Student: What is the target?

Tutor: A protein from Nostocales containing a polymerase beta nucleotidyltransferase domain. Our sequence may be just one domain of it.

Student: The target reads: MSSIDASDNYLIKVILEQVKNWAEKRSEILALALVGSYARGEATLESDIDLMVIASDTDVFRQNYDWMHQINWESINYKIQKWNDADYGVVWSRHIYLCNSKSNSKSSSKNNLFNDLTNKLKVEISFGLPIWASIQPIDSGTFGVVSRGCKIIYDPQDILTNLVSKIDCQK

The starting design, a 68-residue minibinder, reads: PVSFADLPELDRASIPFVDTPELREKFRQYRRENPGATEAEIIAALRENAHLAMLSDDALAVLIRRLQ

Here is the predicted structure of the unmutated complex.
């Protein structure tokens, strides 16, 4: 048990499990990490879940939306409401807006007082080529993202492990 | 009754995350509108919310006691 990960809660745990299960089945995906406020332990219910994917080919994901439906959101009571893309140059991101799938399956519960609480969730999945995670040299943007918090989820080739280790040595 | 300290670590980490001013306000309203609701009924109502639905029954019981 790690006290460093004491900020893990049911929401982030189940989301990461589903995304990891999907990522492991895609040969194009080389690594997956949690970044942003959830990685720092600073997230609230209103915070986006920020994921960074290192892929051998990012265009296969950018030109296709079917893969995001292959992530098993339904098993954790979510469904995709909408999505949009943002291009940051060396990284592009798919912003996936999820909502509670149970509210559509129980008509007697649509006036439930607790449905007004945060039932919506935004997952932002960013894609970069392996050069994003280069250590010779380390990109300044990459350094900023990783140094502010990075939890490695899937990294069979140690791409992110080596990057994080190098950045930690320069701190 | 199960105490906060007796909950598994995942439940303990999740309760402060969901225990927000908004939840407290809605819970007070729910209790006013449903003064005779049993703990089981309150748990069922809370589980209509996707975030709260992830908590165990023991965790929701602890949450209810914290909200009162």
């Amino acid at each position: 048990m790690s006290s460093i990960d004491a900020s893990d809660n049911y929401l982030i745990k189940v989301i990461l499990e589903q995304v990891k299960n999907w990522a492991e089945k895609r040969s194009e995906i080389l690594a997956l990490a949690l970044v942003g406020s959830y990685a720092r332990g600073e997230a609230t219910l209103e915070s986006d879940i920020d994921l960074m994917v290192i892929a051998s080919d990012t265009d296969v994901f950018r030109q296709n939306y079917d893969w995001m439906h292959q992530i098993n959101w339904e098993s954790i009571n979510y469904k995709i409401q909408k999505w949009n893309d943002a291009d940051y140059g060396v990284v592009w991101s798919r912003h996936i807006y999820l909502c509670n799938s149970k509210s559509n399956s129980k008509s007697s519960s649509k006036n439930n007082l607790f449905n007004d609480l945060t039932n919506k969730l935004k997952v932002e999945i960013s894609f970069g080529l392996p050069i994003w995670a280069s250590i010779q040299p380390i990109d300044s943007g990459t350094f900023g993202v990783v140094s502010r918090g990075c939890k490695i989820i899937y990294d069979p080739q140690d791409i992110l492990t080596n990057l994080v280790s190098k950045i930690d040595c320069q701190k | 009754p199960v105490s906060f300290a007796d909950l598994p670590e995942l439940d303990r980490a999740s309760i402060p995350f969901v225990d927000t001013p908004e939840l407290r306000e809605k819970f007070r309203q729910y209790r006013r509108e449903n003064p005779g609701a049993t703990e089981a009924e309150i748990i069922a109502a809370l589980r209509e919310n996707a975030h709260l639905a992830m908590l165990s029954d023991d965790a929701l019981a602890v949450l209810i006691r914290r909200l009162q």

Where do they meet?

Tutor: The binder's first helix lies against target Y10, L11 and L45. Its second and third helices gather around target F114, and the following loop reaches target Y78 and Y10. Every structure and binding outcome here is predicted rather than measured.

Student: The first trial is A13S, in the binder's first helix, where alanine grazes target A6, D8 and N9. Which way would it move binding?

Tutor: Downward, by prediction, with no reliable placement on the target. Serine favors helices less than alanine does, which may contribute.

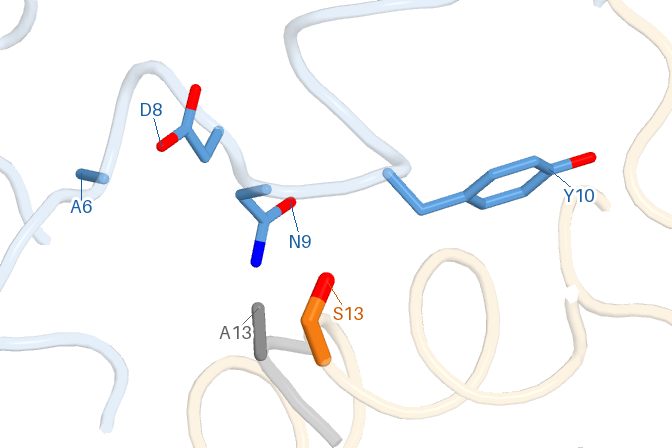
Binder A13S near target A6, D8, N9 and Y10, with the old side chain gray, the new one orange and target residues blue. In every panel, a dashed line is a polar contact in that particular model; some don't hold up in repeat predictions, and the text doesn't count them.

Student: Binder E9 brushes target A6, while L23 in the second helix rests against target F114 and L117. How would E9P+L23F change engagement?

Tutor: It weakens predicted engagement, leaving the pose uncertain. Phenylalanine might crowd that pocket, or proline disturb the first helix.

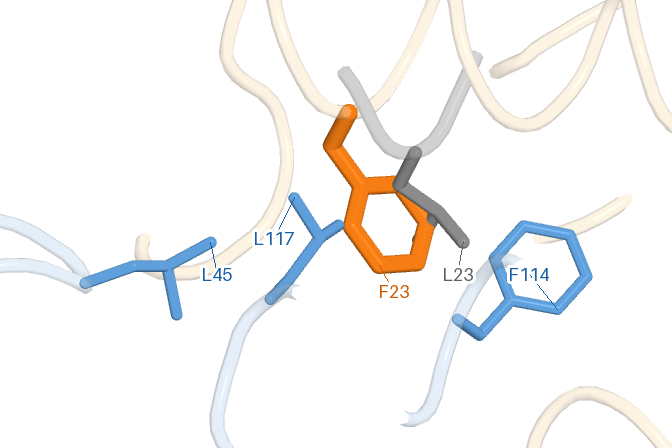
Binder L23F near target L45, F114 and L117.

Student: Binder loop residue L55 leans on target Y10. What's the verdict on L55F?

Tutor: Indifferent: no real change is predicted. Phenylalanine keeps that contact, so either hydrophobic side chain seems adequate.

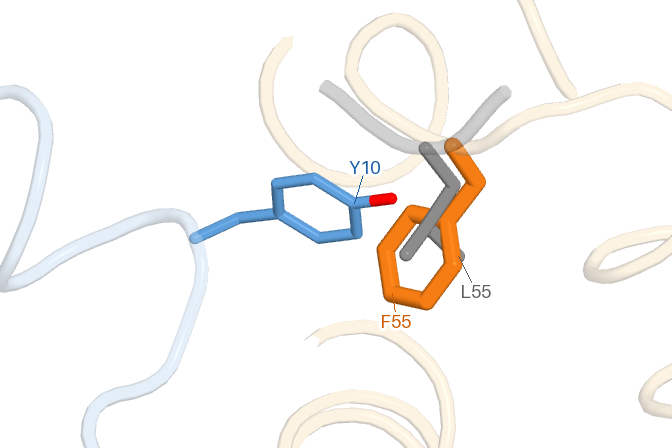
Binder L55F beside target Y10.

Student: Binder loop residue H51 touches target L11 and L45 and hydrogen-bonds to Y78 and the T118 backbone. Where would E9P+H51Y, also replacing the glutamate near target A6, move binding?

Tutor: Predicted binding stays put. Proline makes no lasting contact, and tyrosine meets target L11 and T118 without histidine's hydrogen bonds. Tolerance of E9P here casts suspicion on L23F earlier.

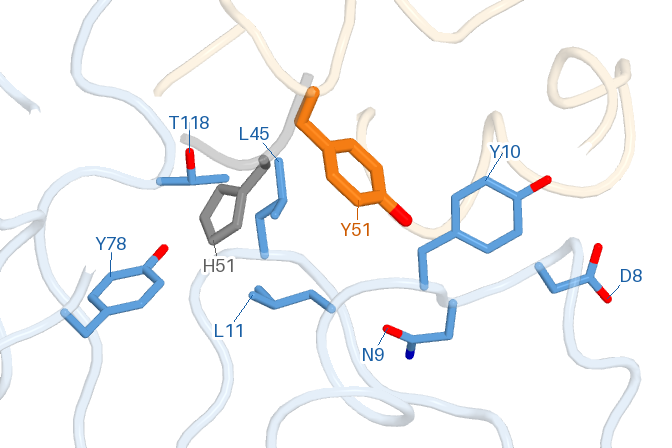
Binder H51Y near target L11, L45, Y78 and T118.

Student: Binder A53, in the same loop, skims target N77. How would A53S affect engagement?

Tutor: Modelled engagement is about unchanged. Serine only skims that asparagine too, suggesting a peripheral position.

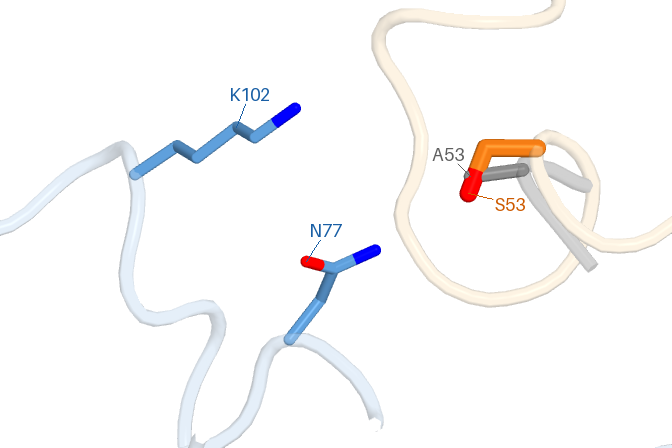
Binder A53S near target N77 and K102.

Student: In the binder's third helix, A45 touches target F114 and hydrogen-bonds through its backbone to N112. Loop residue L52 grazes target L117. The verdict on A45G+L52Q?

Tutor: Unfavorable: much weaker predicted binding, with no dependable pose. Glycine may loosen the helix and glutamine sacrifices hydrophobic surface; either could matter.

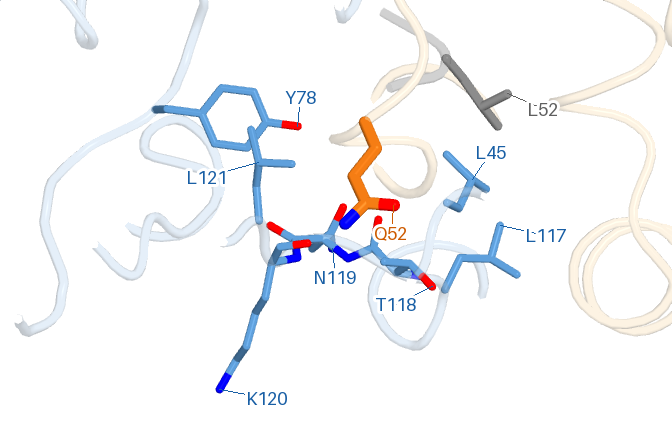
Binder L52Q near target L117, T118 and N119, with the variant overlaid on the earlier pose.

Student: Binder Y30, in the second helix, lies against target F114. Would Y30F move binding?

Tutor: Not appreciably, in the prediction. The ring keeps its contact, so the hydroxyl appears dispensable.

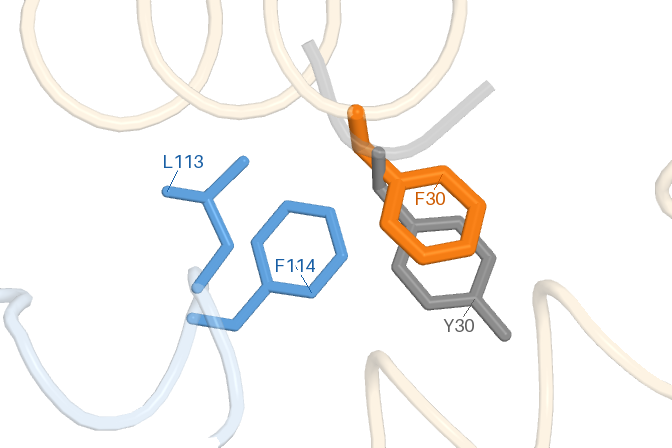
Binder Y30F beside target L113 and F114.

Student: Binder Q29 touches target L113, and H51 sits among target L11, L45, Y78 and T118. What would Q29Y+H51W do to engagement?

Tutor: Predicted engagement stays level. Tyrosine still meets target L113, while tryptophan hydrogen-bonds to target Y78 and extends to L121. The larger rings fit without evident benefit.

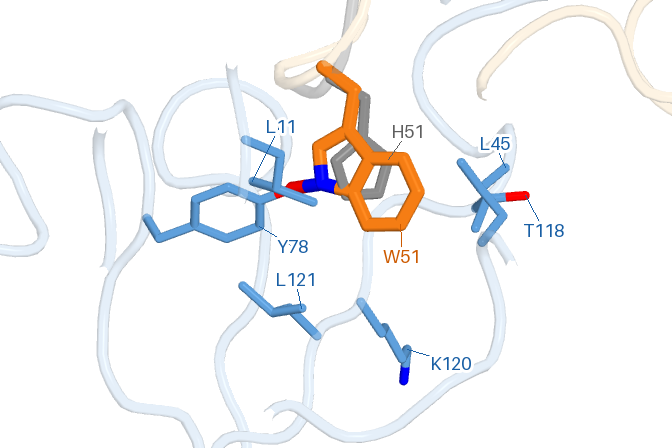
Binder H51W among target L11, L45, Y78, T118 and L121.

Student: Binder L10 nestles against target N9, Y10 and K13, while A13 grazes target A6, D8 and N9. What's the call on L10F+A13I?

Tutor: Unfavorable: weaker binding is predicted, and the pose is unresolved. Both substitutions add bulk to one helix face, possibly too much.

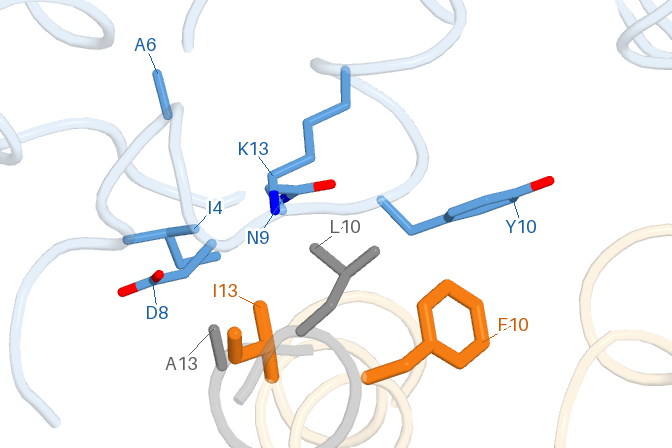
Binder L10F+A13I near target A6, D8, N9, Y10 and K13.

Student: Binder L23 contacts target F114 and L117. Binder E48, ending the third helix, touches target N112 and makes a backbone hydrogen bond to N100. Which direction for L23M+E48P?

Tutor: Downward, as computed, without a trustworthy pose. Proline could distort that backbone, or methionine fit less snugly than leucine.

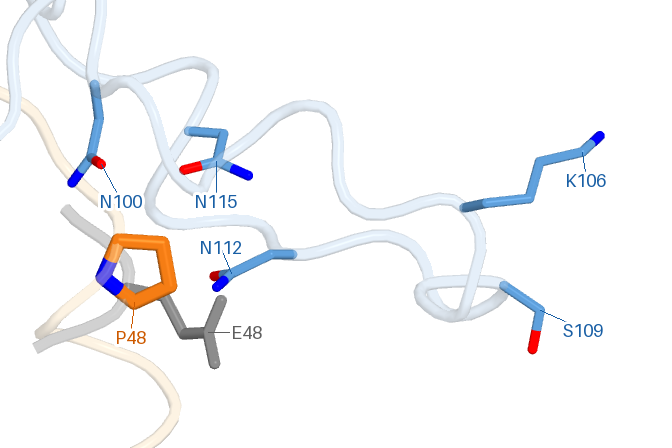
Binder E48P near target N100 and N112.

Student: Binder loop residue N49 touches target F114 and L117, hydrogen-bonding to the F114 backbone and N119. How would N49M alter engagement?

Tutor: It leaves predicted engagement much the same. Methionine keeps only the target L117 contact, but new backbone hydrogen bonds from binder R47 to target N100 and binder A50 to target Y78 may compensate.

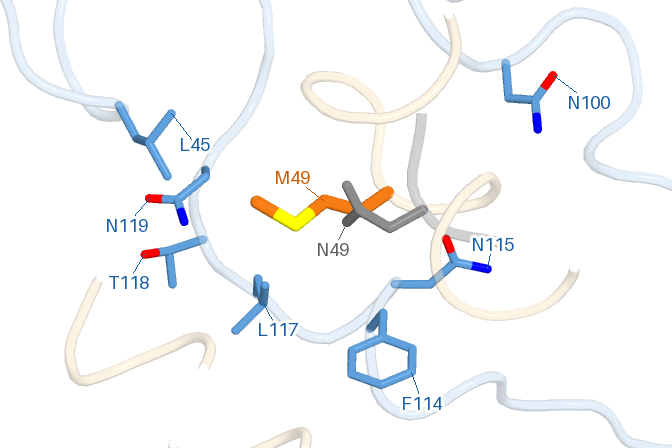
Binder N49M near target F114, L117 and N119.

Student: Next door, binder A50 rests on target Y78 and N100. The verdict on A50N?

Tutor: Indifferent, by prediction. Asparagine adds contact with target N77 and a backbone hydrogen bond to N119. Perhaps shedding water from polar groups offsets the gain.

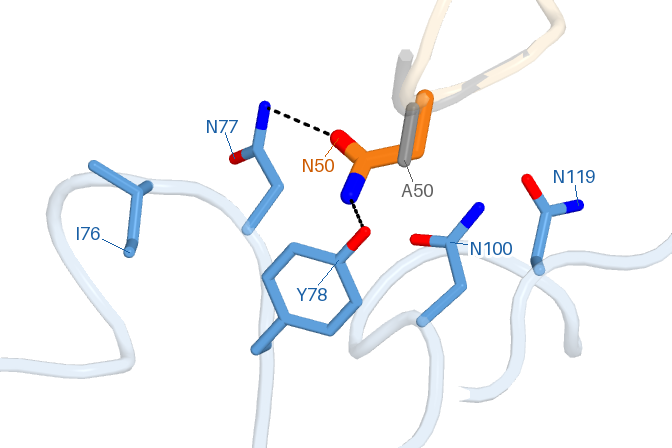
Binder A50N near target N77, Y78, N100 and N119.

Student: Where would L23Q, replacing the binder leucine against target F114 and L117, move binding?

Tutor: Downward in the model, with no settled pose. A polar amide probably suits those hydrophobic neighbors poorly. Since variants carrying phenylalanine or methionine also fall back, leucine's shape may matter too, though both came with other substitutions.

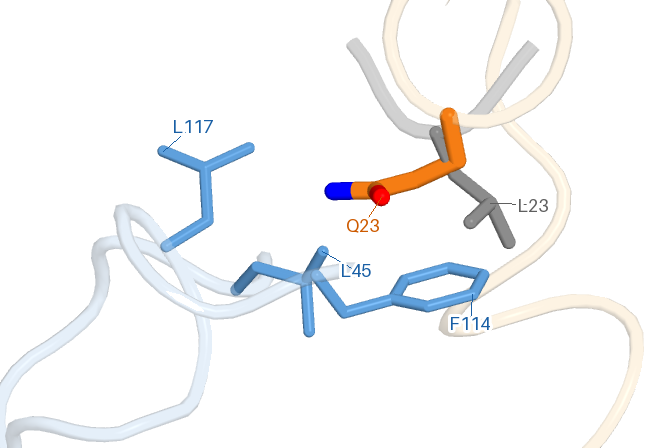
Binder L23Q near target L45, F114 and L117.

Student: Binder V18, in the first helix, brushes target L45, and Y30 flanks target F114. How would V18R+Y30D change engagement?

Tutor: It greatly weakens predicted engagement, and no convincing pose emerges. Both put charges beside hydrophobic residues, and aspartate removes the ring that Y30F preserved. Neither can be singled out.

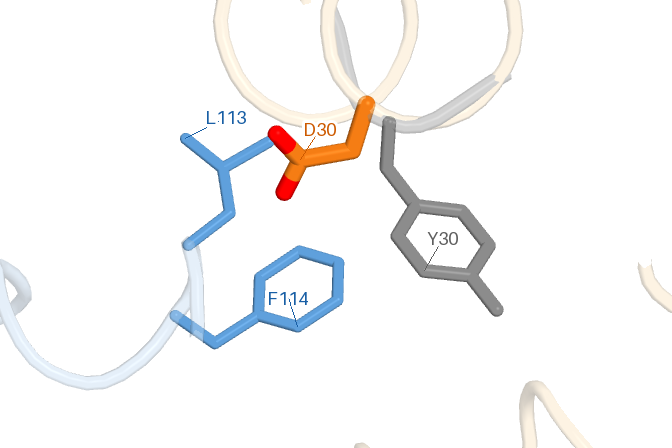
Binder Y30D near target L113 and F114, with the variant overlaid on the earlier pose.

Student: Binder A45 sits against target N112 and F114, and R47, in the same helix, grazes target K102. The verdict on A45W+R47Y?

Tutor: Unfavorable: far weaker predicted binding and an uncertain pose. Tryptophan may not fit where alanine does, though tyrosine's share is unknown.

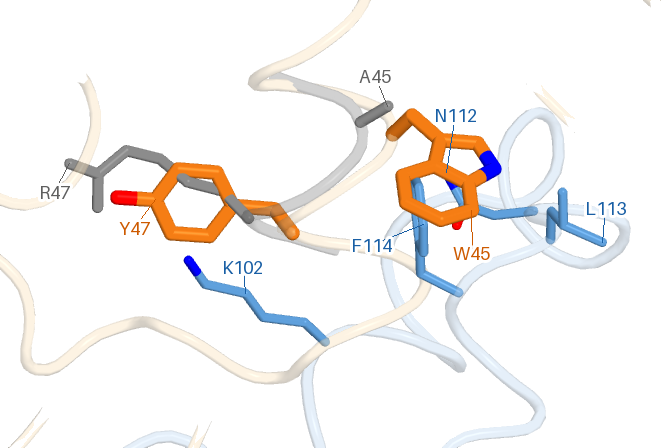
Binder A45W+R47Y near target K102, N112 and F114, with the variant overlaid on the earlier pose.

Student: Binder P16, in the first helix, has no persistent target contact. Which way would P16E move binding?

Tutor: Sharply upward, by prediction, making this the working design. Glutamate only brushes target I4 and A6, but binder A13 now settles against target A6, and binder F17 against target A6 and S7. Removing proline plausibly regularizes the helix, helping it meet the target's N-terminal stretch.

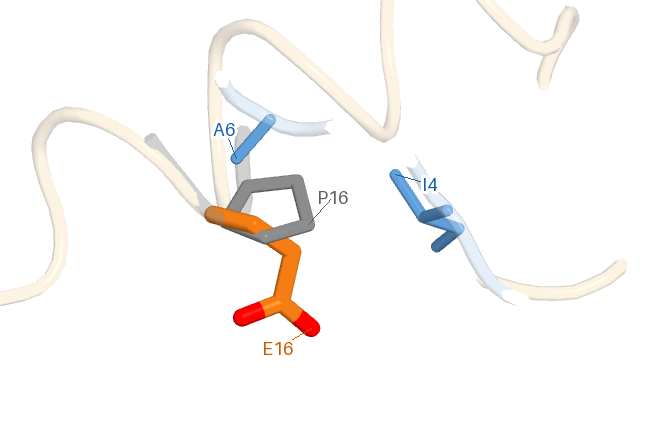
Binder P16E near target I4 and A6.

Student: With P16E carried forward and binder A13 against target A6, how would A13S change engagement?

Tutor: It weakens predicted engagement. Serine hydrogen-bonds to the target D8 backbone, but binder F4 loses target I4 and binder F17 loses target A6. The new bond apparently fails to repay those losses.

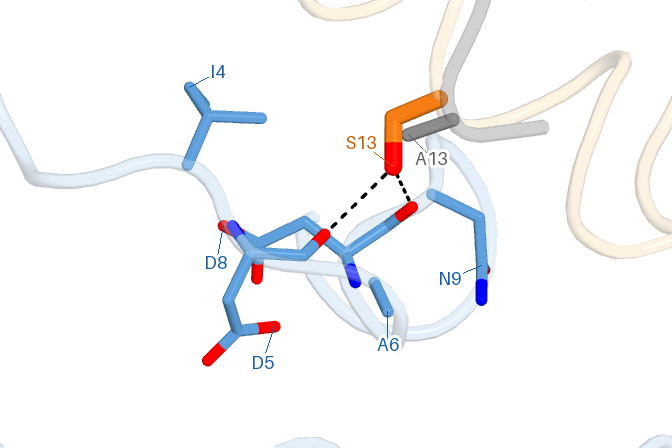
Binder A13S near target I4, A6, D8 and N9.

Student: Binder loop residue M54 lies against target Y10 and V14. What's the verdict on M54L?

Tutor: Unfavorable: much weaker predicted binding. Leucine keeps both contacts and adds target L11, so local contacts don't explain it. Its branching may shift the binder, whose F4, A13 and F17 lose target I4, A6 and S7, respectively.

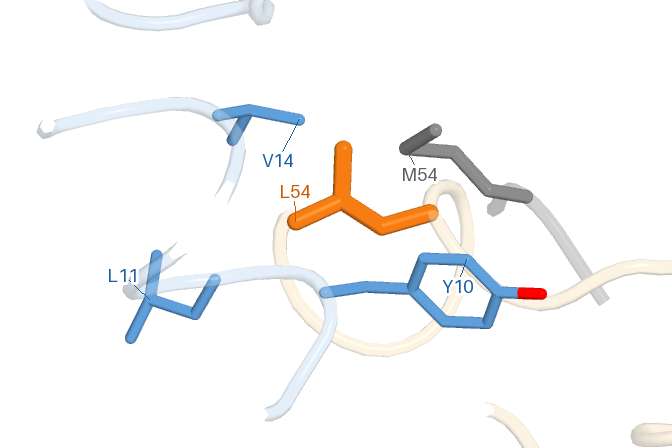
Binder M54L among target Y10, L11 and V14.

Student: In the working design, A13 touches target A6, and H51 touches target L11, L45 and T118. Where would A13S+H51V move binding?

Tutor: Upward, as predicted, so both substitutions are kept. Serine again bonds to the target D8 backbone, valine meets target L11 and L45, and binder E48 gains a backbone hydrogen bond to target N100. Since A13S alone hurts, H51V makes the difference alongside serine, perhaps by fitting those leucines more compactly. Valine without serine is untested.

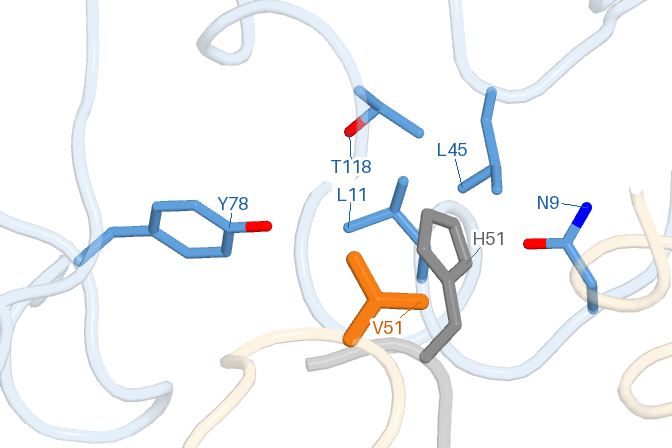
Binder H51V near target L11, L45, Y78 and T118.

Student: Which design comes out best overall?

Tutor: A13S+P16E+H51V, with a confidently modelled interface and far better predicted binding than the start. It reads: PVSFADLPELDRSSIEFVDTPELREKFRQYRRENPGATEAEIIAALRENAVLAMLSDDALAVLIRRLQ

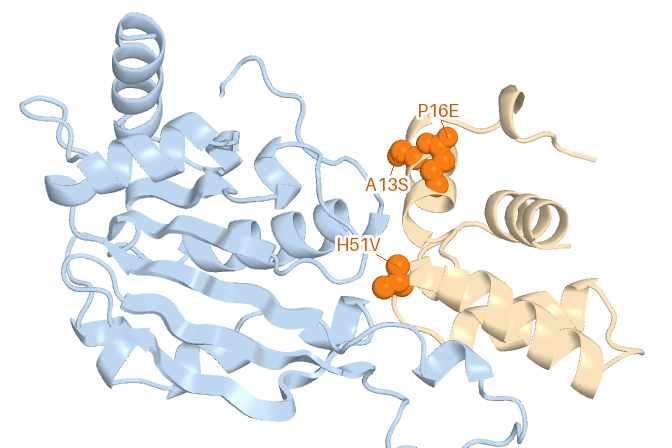
The final complex, with the target pale blue, the binder pale orange and side chains differing from the start as orange spheres.

Student: So what does this target want from a binder?

Tutor: The predictions favor hydrophobic cover for two patches. Around target F114, that means binder L23, F27, L46, a small alanine at 45 and an aromatic ring at 30. Across target Y10, L11, V14 and L45, it means binder L10, F17, methionine at 54 and valine at 51, paired with S13. Binder D11 and S14 add hydrogen bonds to target Y10, although some tolerated variants lose the D11 bond.

They also favor glutamate over proline at binder 16, the largest gain. They disfavor glutamine at 23, leucine at 54 and serine at 13 on its own. Less certainly, since these come from paired substitutions, avoid extra bulk at 10 and 13, glycine or tryptophan at 45, proline at 48, and charges at 18 and 30.